A protein surface that mixes carboxylates, basic side chains, nonpolar patches and exposed backbone asks a lot of a binder. Burying a polar group costs it its water, so the binder must supply a partner in return while also matching the shape of the surface. Here that problem is posed by a YoeB family toxin from a type II toxin-antitoxin system of Loigolactobacillus, and the binder is a nanobody of 118 residues.

Target sequence: MGNFKVLEHHSITKQRTKLAQAQLLNIYEHILDQLADNPFTQNYQMELLEPRNKRPKTYSMRINNQHRVVYTVDKATKTVRVWSAWTHYEKTVKQLKQ

Starting nanobody: QVQLQESGGGLVQPGGSLRLSCAASGSTSSIQIMGWYRQVPGKERELVATITSSGSTYFADSARGRFTISRGNAKNTVYLQMNNLKPEDTAVYYCWSRFYGGGYYVTWGQGTQVTVSS

Here is the predicted structure of the unmutated complex.
């Protein structure tokens, strides 16, 4: 029952290169597979991010102690949008305001 | 879309071997990765092994050294050869595929039971 389409923000291309150089691309892609299957599971230390009343709600799953996958879910279209996977807090916040 | 059909599960004694097969149909040219997950009742599905369209493989620690993954000549079939099976390998094994179709998707087969018991 893998029911979600996952769309990566265009900035992920450079972040994928950084993840590969850090030997983290494999776990990143496993997280994407989890998102395509079920983005609401508690795996990978899933968290609902603040502000919690934001439209749409923003979630994260951890790659490691430094980096996390930041995503939003549109249930009506069954679409997950991944906004960031190489965490610099300022960049992640700026992308979500788009 | 991609559809997956597993086969080859069954009952085997500890130390024995099984070979699982997964045939893909549909938009098979869009497949990026095929592989296998397994699930013990009451637990989350866990990755066992994957193989990319270019032939690169990955194995979970529990499988490394005992299992191999390969593709058939037609590239639409993937095999999981499981050797030296242990009771803890007992699970439902699901074929799994990641494919691209304007976005990133996964799909699952229906599962095939593997039971390792004396």
């Amino acid at each position: 029952m893998g029911n979600f389409k996952v769309l990566e923000h265009h900035s992920i291309t450079k972040q994928r290169t950084k993840l590969a150089q850090a030997q983290l691309l494999n776990i990143y892609e496993h997280i994407l597979d989890q998102l395509a299957d079920n983005p609401f599971t508690q795996n990978y230390q899933m968290e609902l991010l603040e502000p919690r009343n934001k439209r749409p709600k923003t979630y994260s799953m951890r790659i490691n102690n430094q980096h996390r996958v930041v995503y939003t879910v549109d249930k009506a279209t069954k679409t997950v949008r991944v906004w960031s996977a190489w965490t610099h807090y300022e960049k992640t916040v700026k992308q979500l305001k788009q | 879309q991609v559809q997956l059909q597993e086969s080859g599960g069954g009952l085997v004694q500890p130390g024995g071997s099984l070979r699982l097969s997964c045939a893909a149909s549909g938009s098979t040219s869009s497949i990026q990765i095929m592989g296998w997950y397994r699930q013990v009742p009451g637990k989350e599905r866990e990755l066992v092994a994957t193989i990319t369209s270019s032939g690169s493989t990955y194995f979970a620690d529990s499988a490394r050294g005992r299992f191999t993954i390969s593709r058939g000549n037609a590239k639409n079939t993937v095999y999981l050869q499981m050797n030296n099976l242990k009771p803890e390998d007992t699970a439902v094994y699901y074929c799994w595929s990641r494919f691209y179709g304007g976005g990133y998707y996964v799909t699952w087969g229906q599962g095939t039971q593997v039971t390792v018991s004396s």

Residues are numbered sequentially along each chain, without an antibody numbering scheme. All structures and binding effects here are computed estimates that no experiment has checked.

The site combines a strand of the target (K5, V6, L7) with a helical face carrying E29, L32, D33, A36 and D37. The starting nanobody meets it mainly through its CDR3 loop. Binder R98 forms salt bridges with target E29 and D33, binder W96 rests against D33, and binder V106 lies across D33, A36 and D37. Along the target strand, binder Y104 makes a backbone-to-backbone hydrogen bond with V6 and binder Y105 leans on K5. The framework's W108 touches target M1 and hydrogen-bonds to D37. Every change below is in the nanobody, and each candidate is built from, and compared with, the best design so far.

What does G103F, in CDR3, do? The modelled interface deteriorates sharply. The glycine only grazes target K5, V6 and L7, and with phenylalanine there the nanobody cannot be placed reliably. A ring may not fit so close to the strand, or the loop may need a backbone shape that glycine adopts most easily.

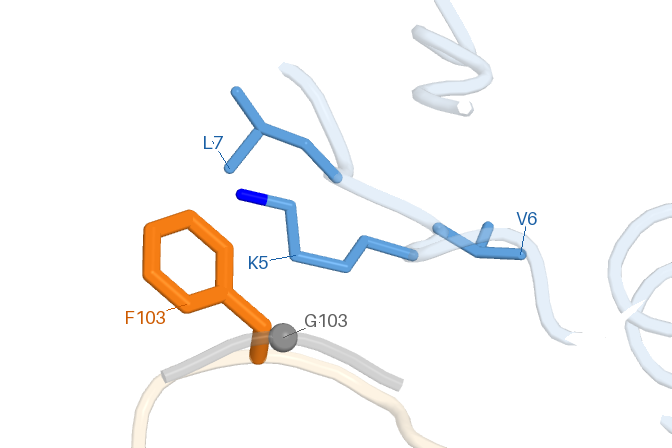
G103F beside target K5, V6 and L7, with the old side chain in gray, the new one in orange and target residues in blue. Only one of the repeated predictions is pictured each time, with dashes for its possible hydrogen bonds; the text counts only contacts that most of the models share.

How do R98L and Y104H fare together in CDR3? Predicted binding is reduced. The salt bridges from R98 to target E29 and D33 disappear, as does the backbone bond from Y104 to V6. The nanobody takes up a different position, with L98 against target V70 and H104 against R68, V70 and T87. Leucine cannot pair with a carboxylate, which may help explain the move, but the two changes are not separated here.

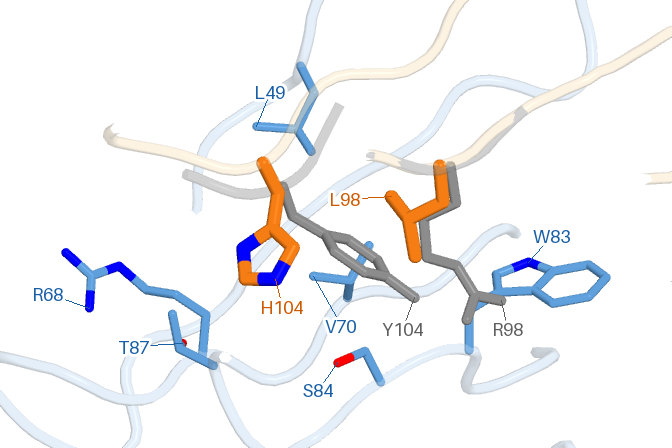
Y104H and R98L, with the old binder laid onto the new pose, near target L49, R68, V70, W83, S84 and T87.

What follows from G102L, also in CDR3? Predicted binding is greatly reduced. Glycine and leucine both brush target K5 and L7, so the contacts do not explain the loss. One possibility is that the loop needs glycine's backbone freedom here.

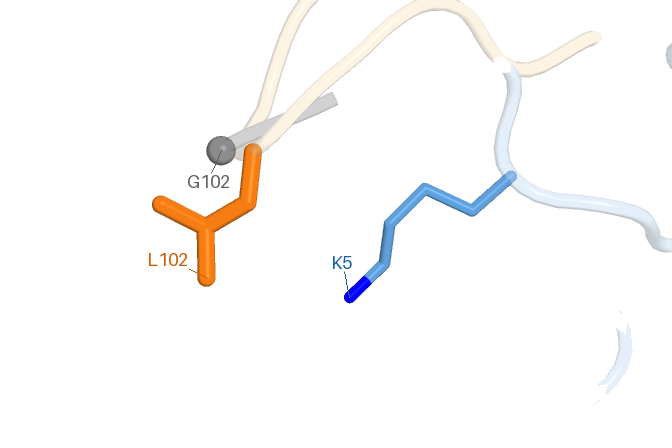
G102L near target K5.

What is the effect of pairing W96N with Y104T in CDR3? The modelled interface deteriorates badly. Binder W96 rests on target D33 and Y104 bonds to the backbone of V6, but the candidate has no dependable binding arrangement. Two large rings give way to small polar groups, plausibly leaving too little surface to seat the loop. Either change could be responsible.

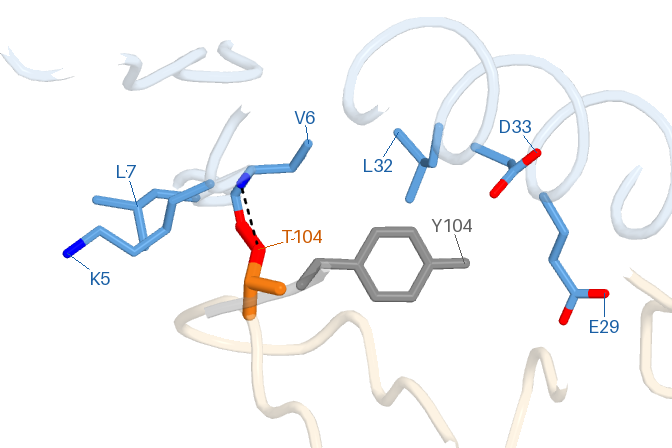
Y104T among target K5, V6, L7, E29, L32 and D33.

Does S54G, in CDR2, make a difference? Predicted binding is essentially unchanged. Neither serine nor glycine keeps in touch with the target, so removing the hydroxyl appears to cost nothing. The serine stays.

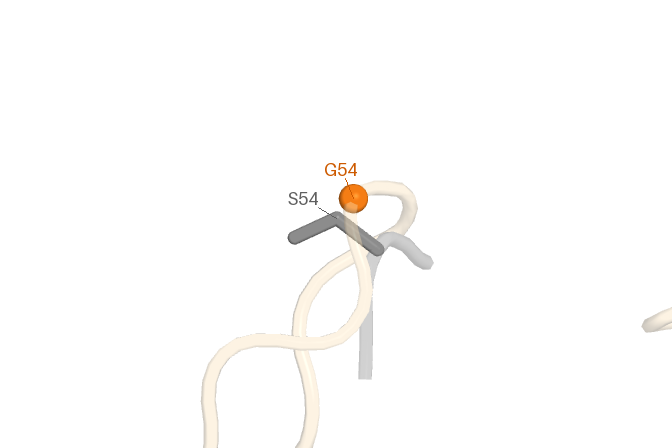
S54G, with no target residue close enough to draw.

And G101L, back in CDR3? The modelled interface improves, and this candidate becomes the best design so far. Neither residue makes a lasting contact with the target, so there is no direct explanation. Leucine allows fewer backbone shapes than glycine and might steady the loop in a useful one.

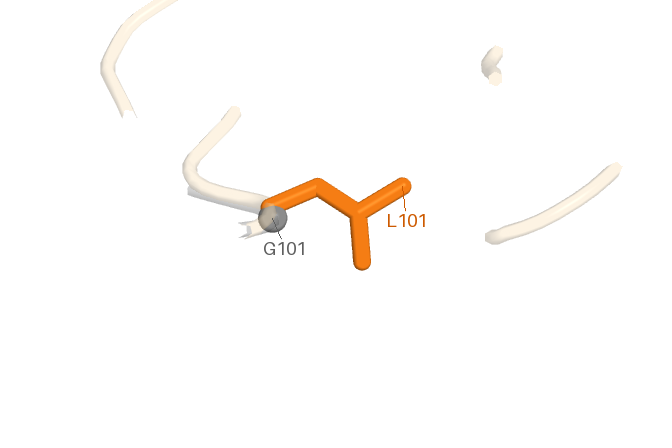
G101L, with no target residue near enough to show.

With L101 in place, what comes of Y104G? Predicted binding is reduced by a wide margin. In the best design so far, the tyrosine bonds to the backbone of target V6, lies against E8 and L32, and hydrogen-bonds to R16. With glycine, no trustworthy complex emerges. Glycine could still form the backbone bond, so the side chain probably matters, through its own contacts or by keeping the backbone in register.

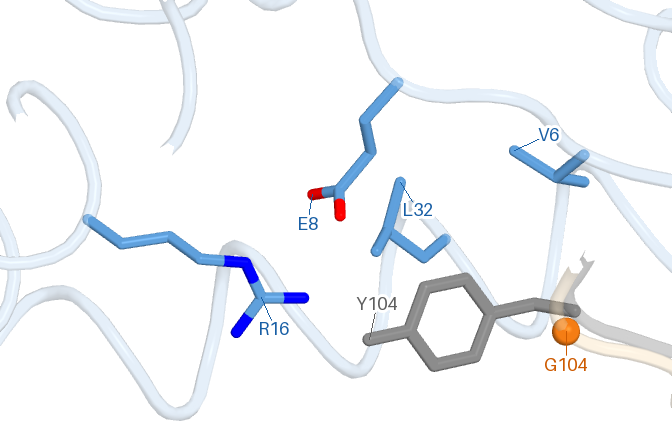
Y104G, with the variant laid onto the earlier design's pose, near target V6, E8, R16 and L32.

What about S54D in CDR2? Predicted binding is again about unchanged. Like the serine, the aspartate has no regular partner on the target, so its negative charge seems to go unnoticed. The change is not kept.

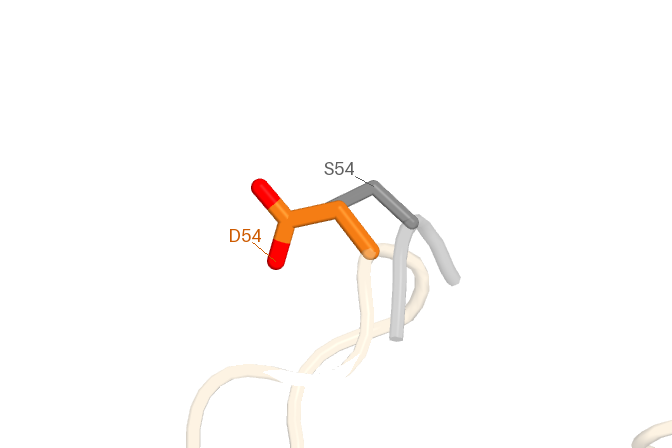
S54D, with no target residue within drawing range.

How does I33L, in the nanobody's CDR1, turn out? The modelled interface holds roughly level. Neither of these isomeric side chains engages the target consistently. Elsewhere, binder Q1 comes to rest on target M1, but this brings no clear benefit, and the isoleucine is retained.

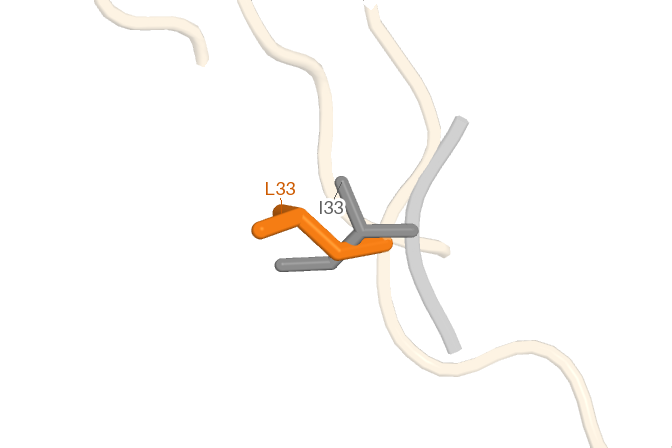
Binder change I33L, with no target residue close enough to draw.

What happens when W96Y accompanies G103T in CDR3? The modelled interface deteriorates severely. Binder W96 covers target D33 and G103 skims K5, V6 and L7, whereas the candidate's placement is uncertain. Tyrosine keeps an aromatic ring at 96, while threonine puts a branched side chain at 103. The earlier G103F result makes the latter a suspect, without clearing W96Y.

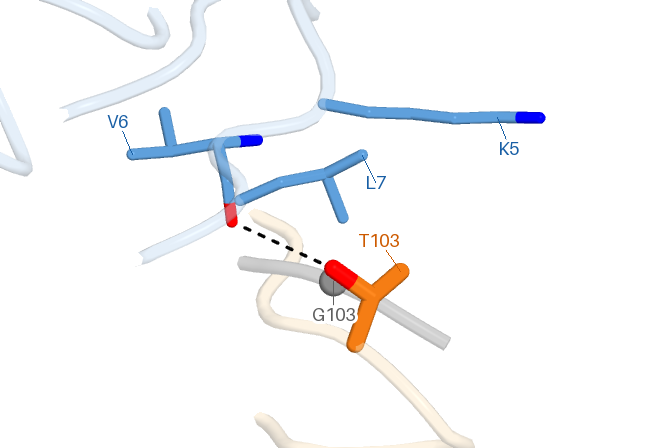
G103T beside target K5, V6 and L7.

Where do the CDR3 changes R98N and Y105E lead? Predicted binding is much reduced. The best design so far pairs R98 with target D33 and sets Y105 against F4 and K5, but the candidate settles into no convincing arrangement. Asparagine lacks arginine's charge and reach. Glutamate might in principle pair with K5, yet it offers no ring to lie against F4. Both losses could contribute.

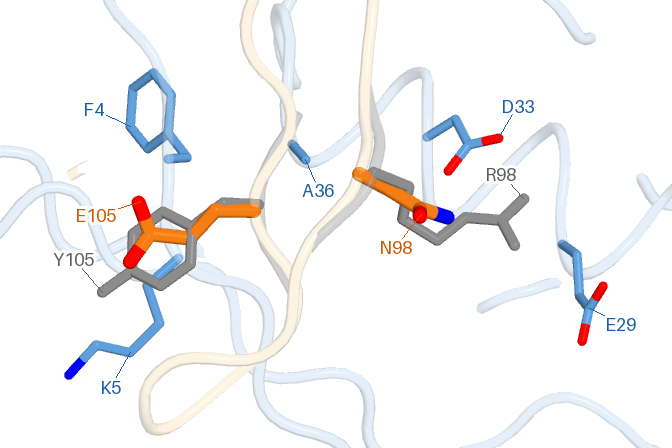
Y105E and R98N, with the variant laid onto the earlier design's pose, near target F4, K5, E29, D33 and A36.

How does a candidate with G103V and Y104L compare? Its modelled interface deteriorates markedly. Binder G103 lightly meets the target strand, and Y104 reaches V6, E8, R16 and L32; after the changes, the docking is unreliable. Valine may crowd or distort the loop, and leucine has no polar tip to replace the tyrosine's hydroxyl. Their separate effects are unknown.

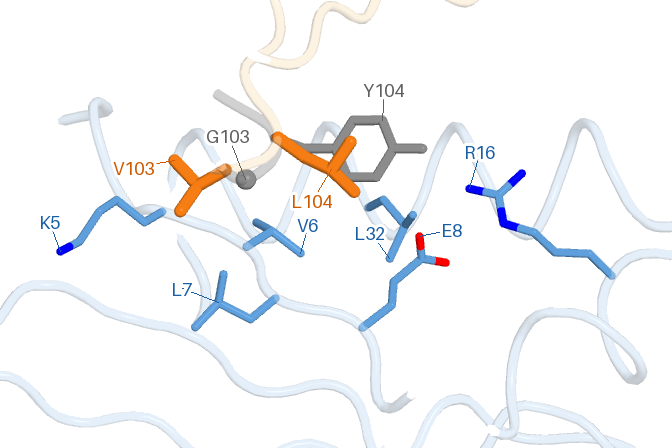
Y104L and G103V among target K5, V6, L7, E8, R16 and L32.

What results from I33V in CDR1 together with T52S in CDR2? Predicted binding is improved, and both changes are carried forward. Each removes one methyl group at a position with no persistent target contact before or after. Binder Y104 even loses its contact with target L32. The contacts leave this gain unexplained, and neither change can take the credit alone.

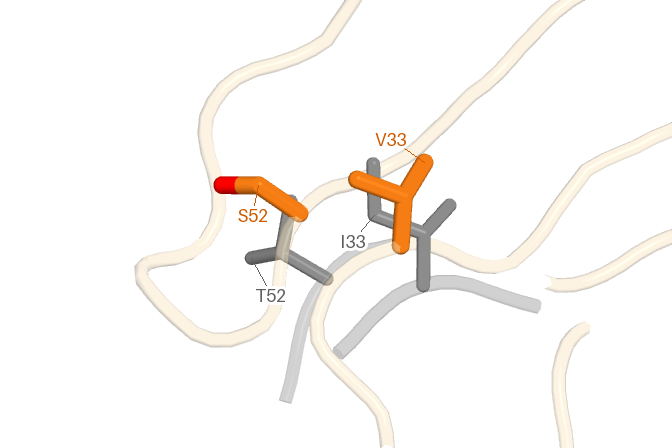
Binder changes I33V and T52S, with no target residue near enough to show.

What do G102N and G103M do to this updated design? The modelled interface deteriorates steeply. The two CDR3 glycines pass lightly over target K5 and L7, with G103 also near V6, and without them the binding position is unresolved. Together with the single changes at these positions, this suggests that the loop needs the small size or flexibility of glycine at both.

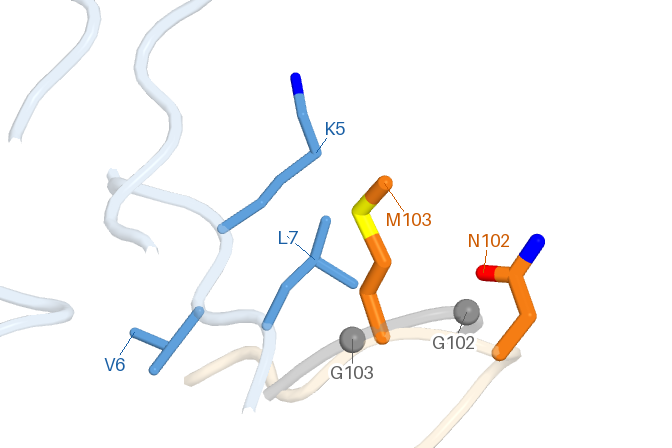
G103M and G102N beside target K5, V6 and L7.

How does Y58F in CDR2 combine with R98M in CDR3? Predicted binding is strongly reduced. Binder Y58 touches target H30, and R98 forms salt bridges with E29 and D33, but the candidate yields no credible complex. Methionine is long and flexible like arginine, yet uncharged. That seems a likelier cause than the missing hydroxyl at 58, although this pair cannot establish it.

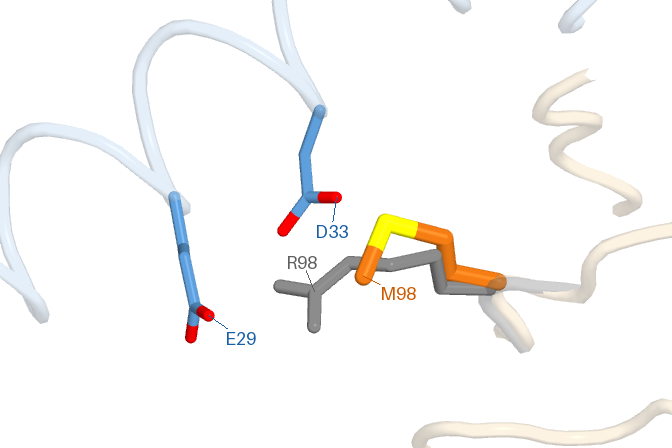
R98M, with the variant laid onto the earlier design's pose, near target E29 and D33.

What is the outcome of Y105D with V106L in CDR3? The modelled interface deteriorates heavily. Binder Y105 lies on target F4 and K5, and V106 nestles against D33, A36 and D37; the candidate cannot be positioned with any assurance. Aspartate gives up the ring and brings negative charge toward an acidic region, while leucine may be too long for the valine's niche. Either could account for the result.

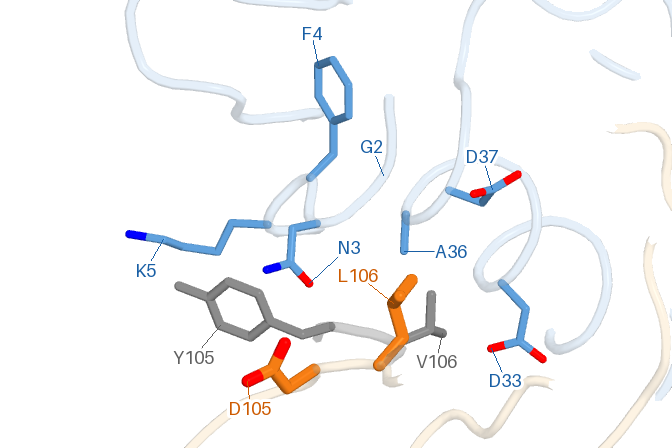
V106L and Y105D among target G2, N3, F4, K5, D33, A36 and D37.

What do Y58N in CDR2 and Y104R in CDR3 bring? Predicted binding is improved, making this the best design so far. N58 gives up the tyrosine's contact with target H30. At 104, arginine keeps the backbone bond to target V6 but trades the contact with E8 for salt bridges to E29 and D33, a hydrogen bond to the backbone of E29, and a contact with L32. Its long, positively charged side chain suits this acidic face, apparently well enough to offset the nearby like charge of target R16. Y104R is the likelier source of the gain, though it is not tested alone.

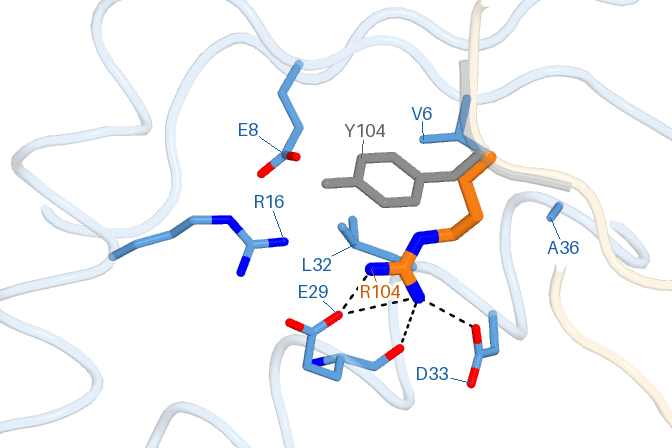
Y104R among target V6, E8, R16, E29, L32, D33 and A36.

What happens with S56D in CDR2 and the reversal R104Y? The modelled interface deteriorates. Binder position 56 makes no sustained target contact as serine or aspartate. The restored tyrosine keeps the bond to target V6 and returns to E8, but the arginine's interactions with E29, D33 and L32 are gone. Since N58 is still present, this strengthens the case for R104, although S56D may also play a part.

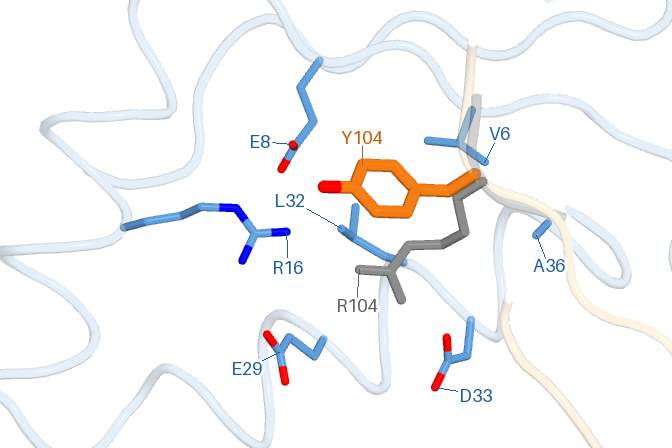
R104Y among target V6, E8, R16, E29, L32, D33 and A36.

How does R98H fare on its own? Predicted binding is drastically reduced. The arginine forms a salt bridge with target D33, while histidine only just reaches E29 and D33. Histidine is shorter and mostly neutral near pH 7, so this single change suggests that the position needs both reach and positive charge. That reading also fits the candidates with leucine, asparagine and methionine here.

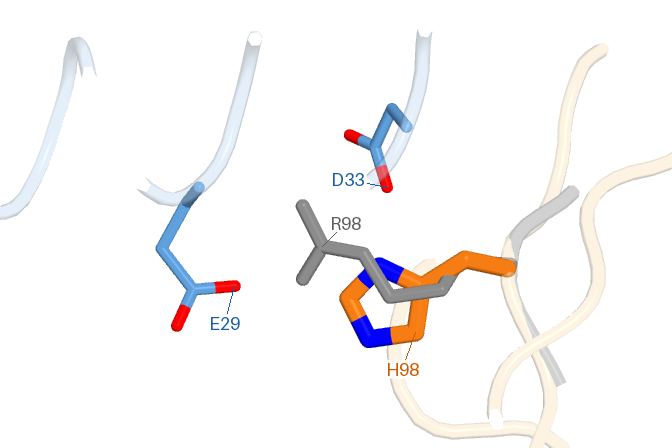
R98H near target E29 and D33.

The best design overall carries I33V, T52S, Y58N, G101L and Y104R. Its predicted binding is greatly improved over the start, and its interface is modelled with confidence.

Final nanobody: QVQLQESGGGLVQPGGSLRLSCAASGSTSSIQVMGWYRQVPGKERELVATISSSGSTNFADSARGRFTISRGNAKNTVYLQMNNLKPEDTAVYYCWSRFYLGGRYVTWGQGTQVTVSS

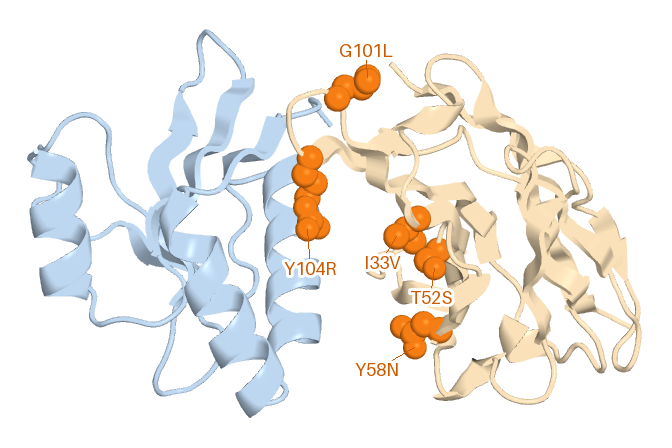
The whole final complex, with the target in pale blue, the binder in pale orange and the side chains that differ from the start as orange spheres.

For this target, the predictions favor a CDR3 that brings long, positively charged side chains to the acidic helix while hydrogen-bonding to the neighboring strand. Binder R98 pairs with target D33, and binder R104 reaches E29, D33 and L32 while its backbone holds V6. Around them, the favored design keeps aromatic W96 over target D33, aromatic Y105 against F4 and K5, compact V106 against D33, A36 and D37, and W108 hydrogen-bonded to D37. The support for these four is less direct, since 96, 105 and 106 change only in pairs and 108 is never varied.

The predictions also favor glycine at binder positions 102 and 103, despite their light contacts. Away from the target surface, they favor leucine at 101 and the pair V33 and S52, and show little preference among the residues tried at 54. They argue against adding side chains at 102 or 103, putting a shorter or neutral residue at 98, or stripping away the side chain at 104, and more tentatively against an acidic residue at 105.